# A nanobody interface on a DUF1653 protein

## The starting design

The starting design was a 122-residue nanobody (VHH) directed at a DUF1653 domain-containing protein from Pseudoalteromonas sp. All structures here were computed, and every effect on binding is a prediction drawn from how a modelled interface was judged, with nothing measured.

Target sequence: MTNTSIPPVGSIWIHSSGREYSVLAIANRASKDLEKYPVTVVYKNSFIGSVWSRPVNDWHRSMTRTSLTLS

Starting nanobody: QVQLVESGGGVVQAGGSLRLSCAASGSTSNIIRMAWYRQAPGNVRRLVAAIRVKDDTANYEDSVRGRFTISRDNAENTVSLQMNSLKPEDTAIYYCNVFYYNPRSKTHEPSWGQGTQVTVSS

Computed backbone of the complex, before any changes:
Amino acid sequence: MTNTSIPPVGSIWIHSSGREYSVLAIANRASKDLEKYPVTVVYKNSFIGSVWSRPVNDWHRSMTRTSLTLS
Amino acid sequence: QVQLVESGGGVVQAGGSLRLSCAASGSTSNIIRMAWYRQAPGNVRRLVAAIRVKDDTANYEDSVRGRFTISRDNAENTVSLQMNSLKPEDTAIYYCNVFYYNPRSKTHEPSWGQGTQVTVSS
Repeated sequence: MTNTSIPPVGSIWIHSSGREYSVLAIANRASKDLEKYPVTVVYKNSFIGSVWSRPVNDWHRSMTRTSLTLS
Repeated sequence: QVQLVESGGGVVQAGGSLRLSCAASGSTSNIIRMAWYRQAPGNVRRLVAAIRVKDDTANYEDSVRGRFTISRDNAENTVSLQMNSLKPEDTAIYYCNVFYYNPRSKTHEPSWGQGTQVTVSS
């Protein structure tokens, strides 16, 4: 089953490559056309600071939640 | 599963050094990243340093860069944190962490040590 739960803003995740990321924002939360405007995670690399995005329905494929938050 | 045994914490005066060590056992052939986190009183646990198993690339939080060195020993599946020029603000519980692929569940999992206290007195 595909996990489509929205990661909380400020939550910390580890990518399958070992890179750590934090969730900065959730875009398109109000979308009424999910094909065109999917709910999207905006996230940042913990060390490098680069910012990325991907749809929530692709988040859990490669991201594993830690119990940690940015606070 | 991966089990972690930490050692090396203690009390040290400012300017001193400590070396933390963490030995991983169990299903260690699938470890992707080894790391040290710390949690100071009243704060959240934060990443201090990480090393990727694939290529030994090391990364450090800004406040420790140049003072701390993360390293690992392939033969012993051990990750260490050499901490030099310690400051009172380095006082925290330090946690070893590994991130690994579990072929049984077909998922990636973190595993945590129990933590070791580091206290830096002025």

Residues are numbered sequentially along each chain, not by an antibody scheme.

The nanobody used both its loops and its framework. In CDR3, F99 lay against target I14, H15, S16 and T64, with H108 on target S16. In CDR1, I32 met target S17, while R33 rested on target G18 and formed a salt bridge with target E20. CDR2 placed A50 and N59 against target F47 and brought R52 near the like charge of target R19.

From the framework, Y37 hydrogen-bonded to target E20, and L47 touched target E20 and F47. Binder Y37, R45 and W112 gathered around target L68, and V44 reached target S71.

Every mutation below was made in the nanobody, on the best design so far, called the parent.

## CDR contacts with target F47 and the I14–E20 stretch

Trial 1 made A50→V, enlarging a side chain that sat against target F47. Predicted affinity fell sharply, and the complex could no longer be modelled with confidence. Valine adds two methyl groups close to the backbone, and there was probably no room for them beside the target's ring.

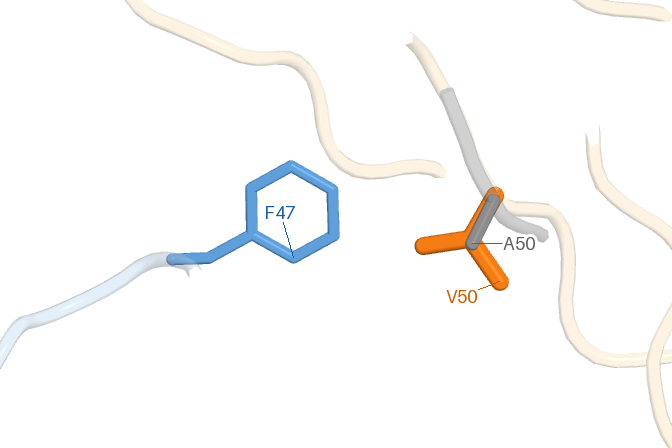
A50→V beside target F47, with the old side chain gray, the new one orange and target residues blue. Only one of the repeated predictions is pictured each time, with dashes for its possible hydrogen bonds; some don't hold up in repeat predictions, and the text doesn't count them.

Trial 2 combined F99→W/H108→N. F99 had covered target I14, H15, S16 and T64, and H108 had touched S16. The pair was predicted to weaken binding greatly, leaving no reliable placement. Tryptophan may have been too large or asparagine too short, but the two effects could not be separated.

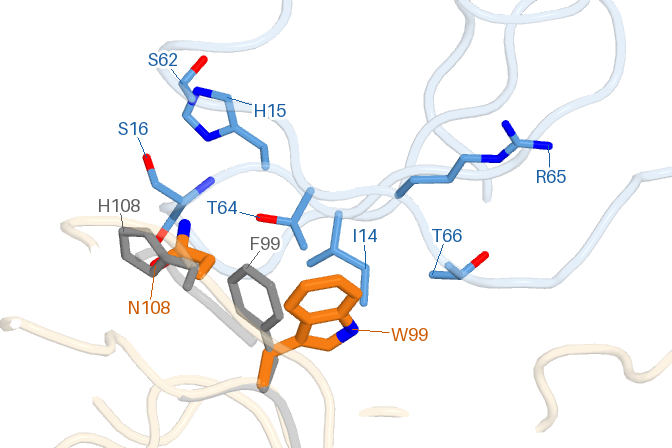
F99→W/H108→N laid onto the parent's pose, near target I14–S16 and T64–T66.

In trial 3, R33→M/R52→W/F99→V replaced the arginine paired with target E20, the arginine near target R19, and the ring over target I14–S16. Predicted affinity was far lower, and the docking became uncertain. Methionine cannot form a salt bridge and valine covers less surface than phenylalanine, so either loss could have contributed, as could the bulky tryptophan.

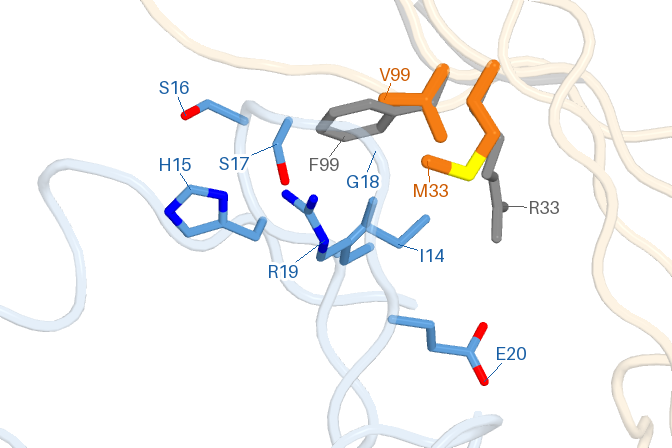
F99→V and R33→M laid onto the parent's pose, along target I14–E20.

Trial 4 tested H108→Y alone, at the contact with target S16. This was predicted to weaken binding severely, and no dependable pose emerged. The site may need histidine's compact ring or its particular hydrogen-bonding pattern, neither of which tyrosine reproduces.

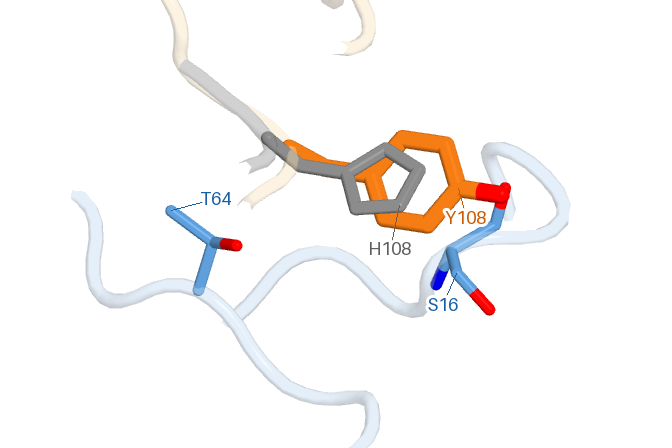
H108→Y laid onto the parent's pose, with target S16 and T64.

Trial 5 introduced P103→D at a CDR3 position with no consistent target contact. Predicted affinity rose, and this variant became the parent. The aspartate also stayed clear of the target, so contacts do not explain the gain. Releasing proline's backbone constraint may have let the loop settle differently.

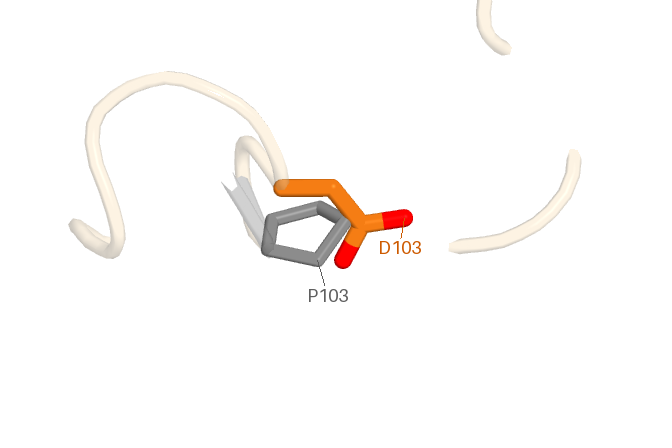
P103→D, with no target residue close enough to draw.

## CDR1, CDR2 and the aromatic residues of CDR3

Trial 6 paired N59→I/F99→D. N59 had leaned on target F47, and in this parent F99 touched target G18 as well as I14, H15, S16 and T64. Predicted affinity dropped steeply, with no trustworthy pose. Burying a carboxylate against target I14 would be costly, although the branched isoleucine may also have fitted poorly.

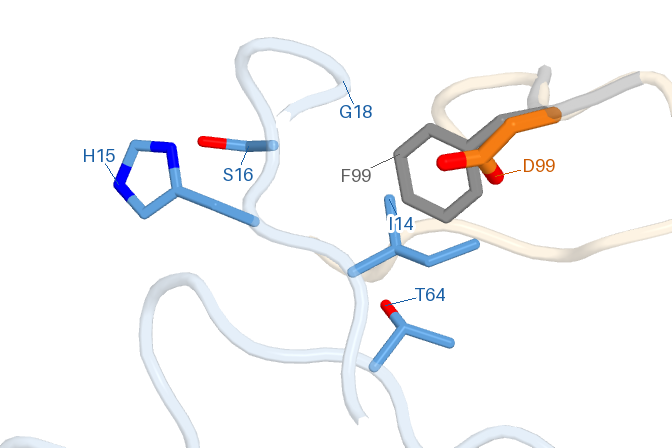
F99→D laid onto the parent's pose, with target I14–S16, G18 and T64.

Trial 7 made R52→Q/N59→V/P110→S, changing residues that lay near target R19, against target F47 and just within reach of target T64, respectively. The combination was predicted to weaken binding markedly, and the nanobody's position was left unresolved. Glutamine would remove a possible charge repulsion, but any such benefit was apparently outweighed.

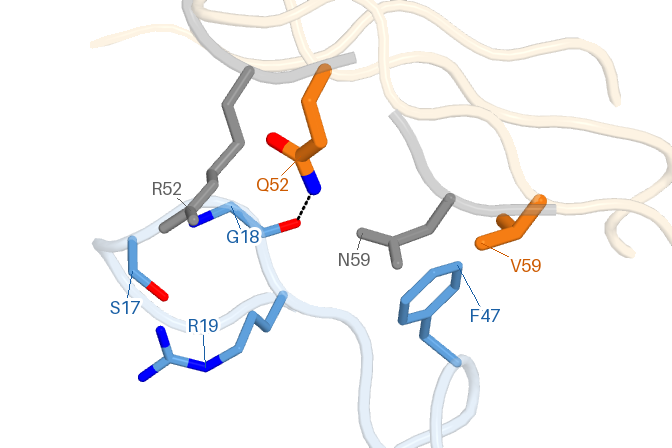
R52→Q and N59→V, with target S17–R19 and F47.

Trial 8 made the single mutation I32→N, where isoleucine only grazed target S16, S17 and G18. Predicted affinity was much lower, and no convincing complex formed. So light a contact hardly explains so large a loss. A nonpolar side chain here may instead help hold CDR1 in shape.

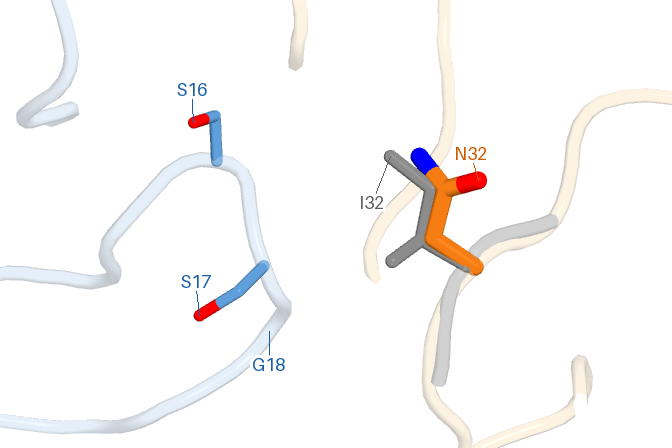
I32→N laid onto the parent's pose, beside target S16–G18.

In trial 9, R52→T/F99→V exchanged the positive charge near target R19 and the ring spanning target I14–S16, G18 and T64. Predicted affinity fell a long way, and the binding mode was uncertain. F99→V had now appeared in two different poor combinations, which cast suspicion on the smaller side chain without isolating it.

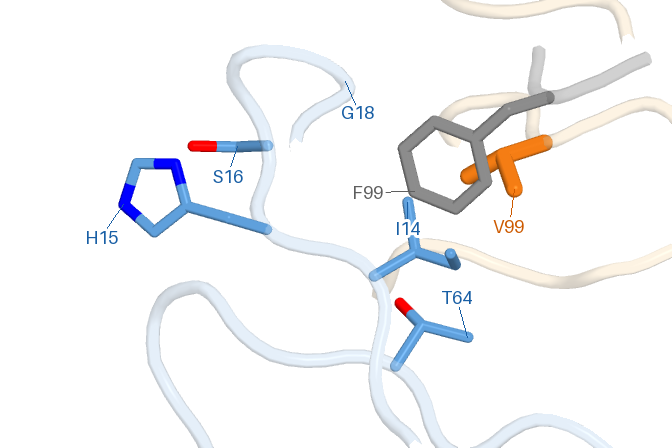
F99→V, with target I14–S16, G18 and T64.

Trial 10 put nonpolar side chains at two polar positions with N59→V/H108→L. The old residues had touched target F47 and S16, respectively. The result was a much lower predicted affinity and no settled pose. Leucine offers a serine no side-chain hydrogen bond, and valine changes the shape presented to F47. Either could have mattered.

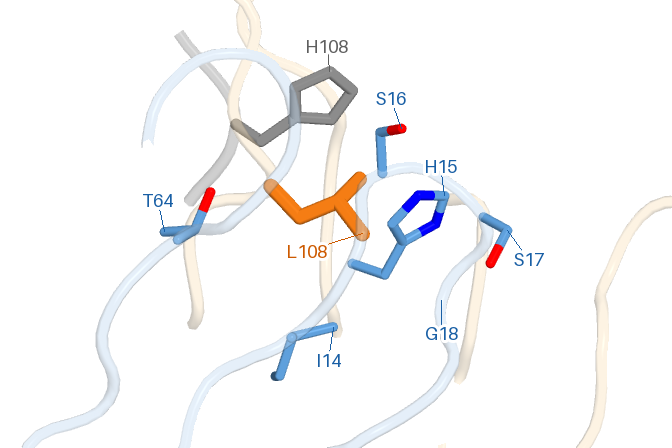
H108→L laid onto the parent's pose, with target I14–G18 and T64.

Trial 11 made I32→R/R33→Y/R52→Y. In the parent, I32 brushed target S16–G18, R33 rested on target G18, and R52 lay near target R19. Together the mutations were predicted to weaken binding greatly, and the nanobody could not be placed reliably. A long charged side chain and two new rings may have crowded this stretch of the target.

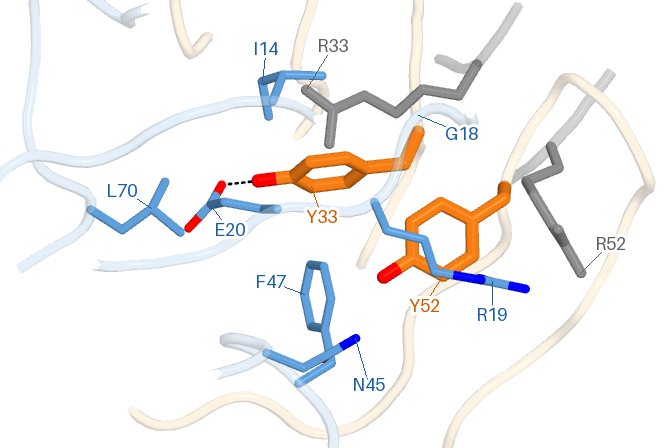
R52→Y and R33→Y, with target residues including I14, G18–E20 and F47.

Trial 12 combined N59→D/F99→L, at the contacts with target F47 and with the target patch around I14 and S16. Predicted affinity fell heavily, and the pose was again in doubt. Aspartate keeps asparagine's shape but brings a negative charge to an aromatic neighbor, while leucine stays nonpolar but lacks a broad, flat face. Both are plausible costs.

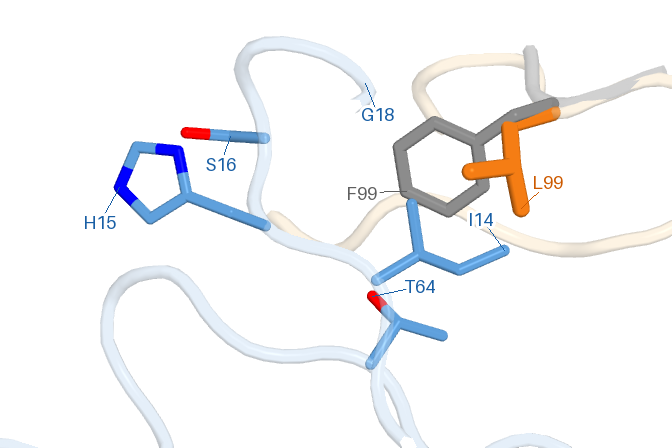
F99→L laid onto the parent's pose, with target I14–S16, G18 and T64.

## The end of CDR3 and the neighboring loops

Trial 13 made S105→T/P110→L. S105 had no regular partner on the target, and P110 only skimmed target T64. The pair was predicted to strengthen binding and was carried forward as the parent. T105 remained out of contact, whereas L110 settled against target I14 and T66. This added nonpolar packing is the likelier cause, though neither mutation was tested alone.

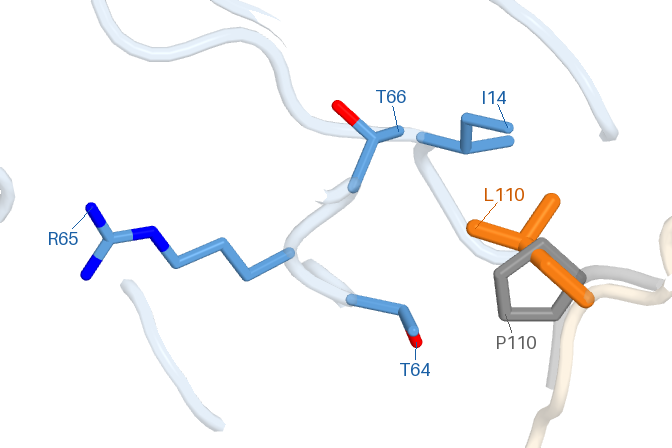
P110→L, with target I14 and T64–T66.

Trial 14 brought together I32→N/F99→L, replacing the light touch on target S16–G18 and the ring over target I14–S16, G18 and T64. Predicted affinity was far below the parent's. The nanobody shifted: N32 had no lasting contact, L99 kept only target I14, and framework V44 lost a contact with target L70. Leucine seemed unable to span the patch, but I32→N had already been costly by itself.

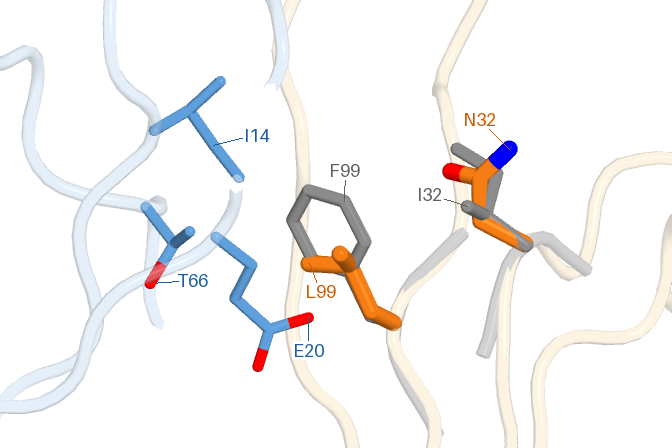
F99→L/I32→N, with the old binder laid onto the new pose and target I14, E20 and T66 drawn.

Trial 15 tested N59→M alone, at the contact with target F47. It was predicted to weaken binding substantially. Methionine still lay against F47, so the contacts do not account for the loss. Asparagine's short, neutral amide may suit this spot in a way that the other side chains tried did not.

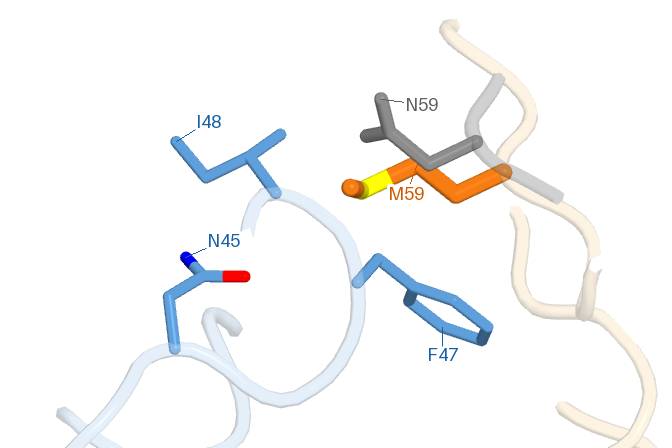
N59→M, with target N45, F47 and I48.

Trial 16 made I32→V/R52→I/L110→I. I32 had brushed target S16–G18, R52 had been near target R19, and L110 had touched target I14 and T66. Predicted affinity was higher, and all three mutations passed into the new parent.

V32 kept the same light touch. I52 removed the like-charge pairing and rested on target G18, where the absence of a side chain allows a close approach. I110 reached target T64 as well as I14 and T66. The changes at 52 and 110 both offer plausible explanations, but neither can be credited alone.

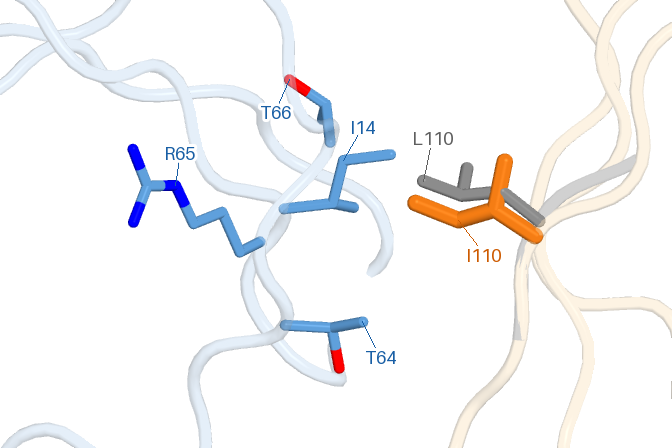
L110→I, with target I14 and T64–T66.

Trial 17 made V32→I/I110→V, restoring the original residue beside target S16–G18 and shortening the one on target I14, T64 and T66. Predicted affinity fell. I32 touched the target much as valine had, but V110 only grazed target I14, and binder H108 moved from target S16 to T64. Lost reach at position 110 is the more likely explanation.

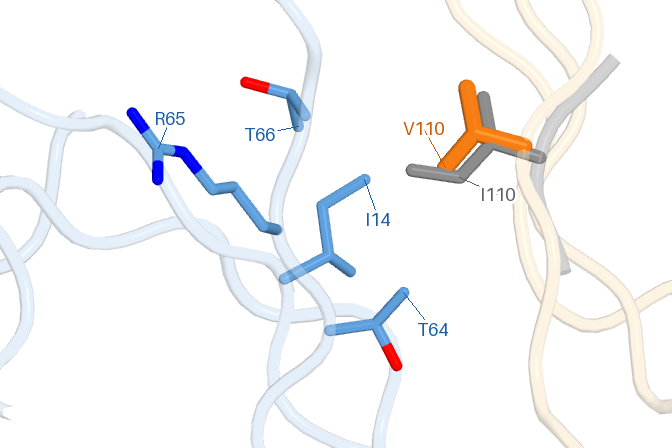
I110→V, with target I14 and T64–T66.

Trial 18 combined R33→S/H108→V. R33 had lain on target I14 and G18 and formed the salt bridge with target E20, while H108 touched target S16. These mutations were predicted to weaken binding sharply, and no credible pose remained. Serine cannot replace arginine's reach or charge, and valine lacks histidine's polar ring, so both may have contributed.

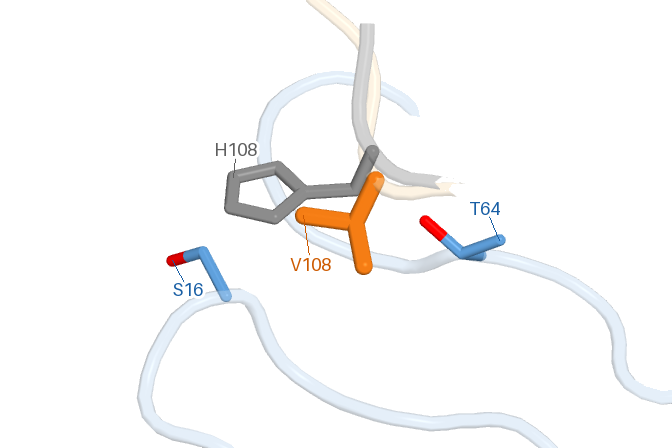
H108→V laid onto the parent's pose, with target S16 and T64.

## The resulting interface

The best design overall came from trial 16 and differed from the start by I32→V/R52→I/P103→D/S105→T/P110→I. Its interface was modelled with confidence, and its predicted affinity was far higher than the starting design's.

Final nanobody: QVQLVESGGGVVQAGGSLRLSCAASGSTSNIVRMAWYRQAPGNVRRLVAAIIVKDDTANYEDSVRGRFTISRDNAENTVSLQMNSLKPEDTAIYYCNVFYYNDRTKTHEISWGQGTQVTVSS

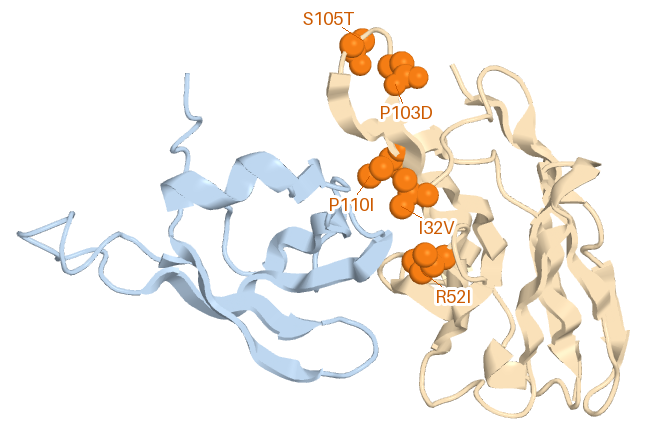
The whole final complex, with the target pale blue, the binder pale orange and side chains that differ from the start as orange spheres.

## What the target asks of a binder

The predictions favored keeping the central contacts: binder F99 as a flat ring over target I14–S16, G18 and T64, R33 as a positive partner for target E20, and H108 beside target S16. Every variant that replaced one of these had much lower predicted affinity, although only H108 was changed alone. Against target F47, they favored a very small residue at binder position 50 and asparagine at 59. Framework Y37, V44, R45, L47 and W112 completed the interface around target E20, F47, L68 and S71, but were never varied.

Around that center, the predictions favored medium-sized nonpolar side chains: isoleucine at 110 to reach target I14, T64 and T66, isoleucine at 52 over target G18, and valine or isoleucine at 32. They also favored aspartate over proline at 103, away from the interface.

The changes to avoid, on these predictions, are extra bulk at 50, tyrosine at 108, methionine at 59 and asparagine at 32. With less certainty, the same applies to losing the phenylalanine at 99, giving up the salt bridge to target E20, or shortening the side chain at 110.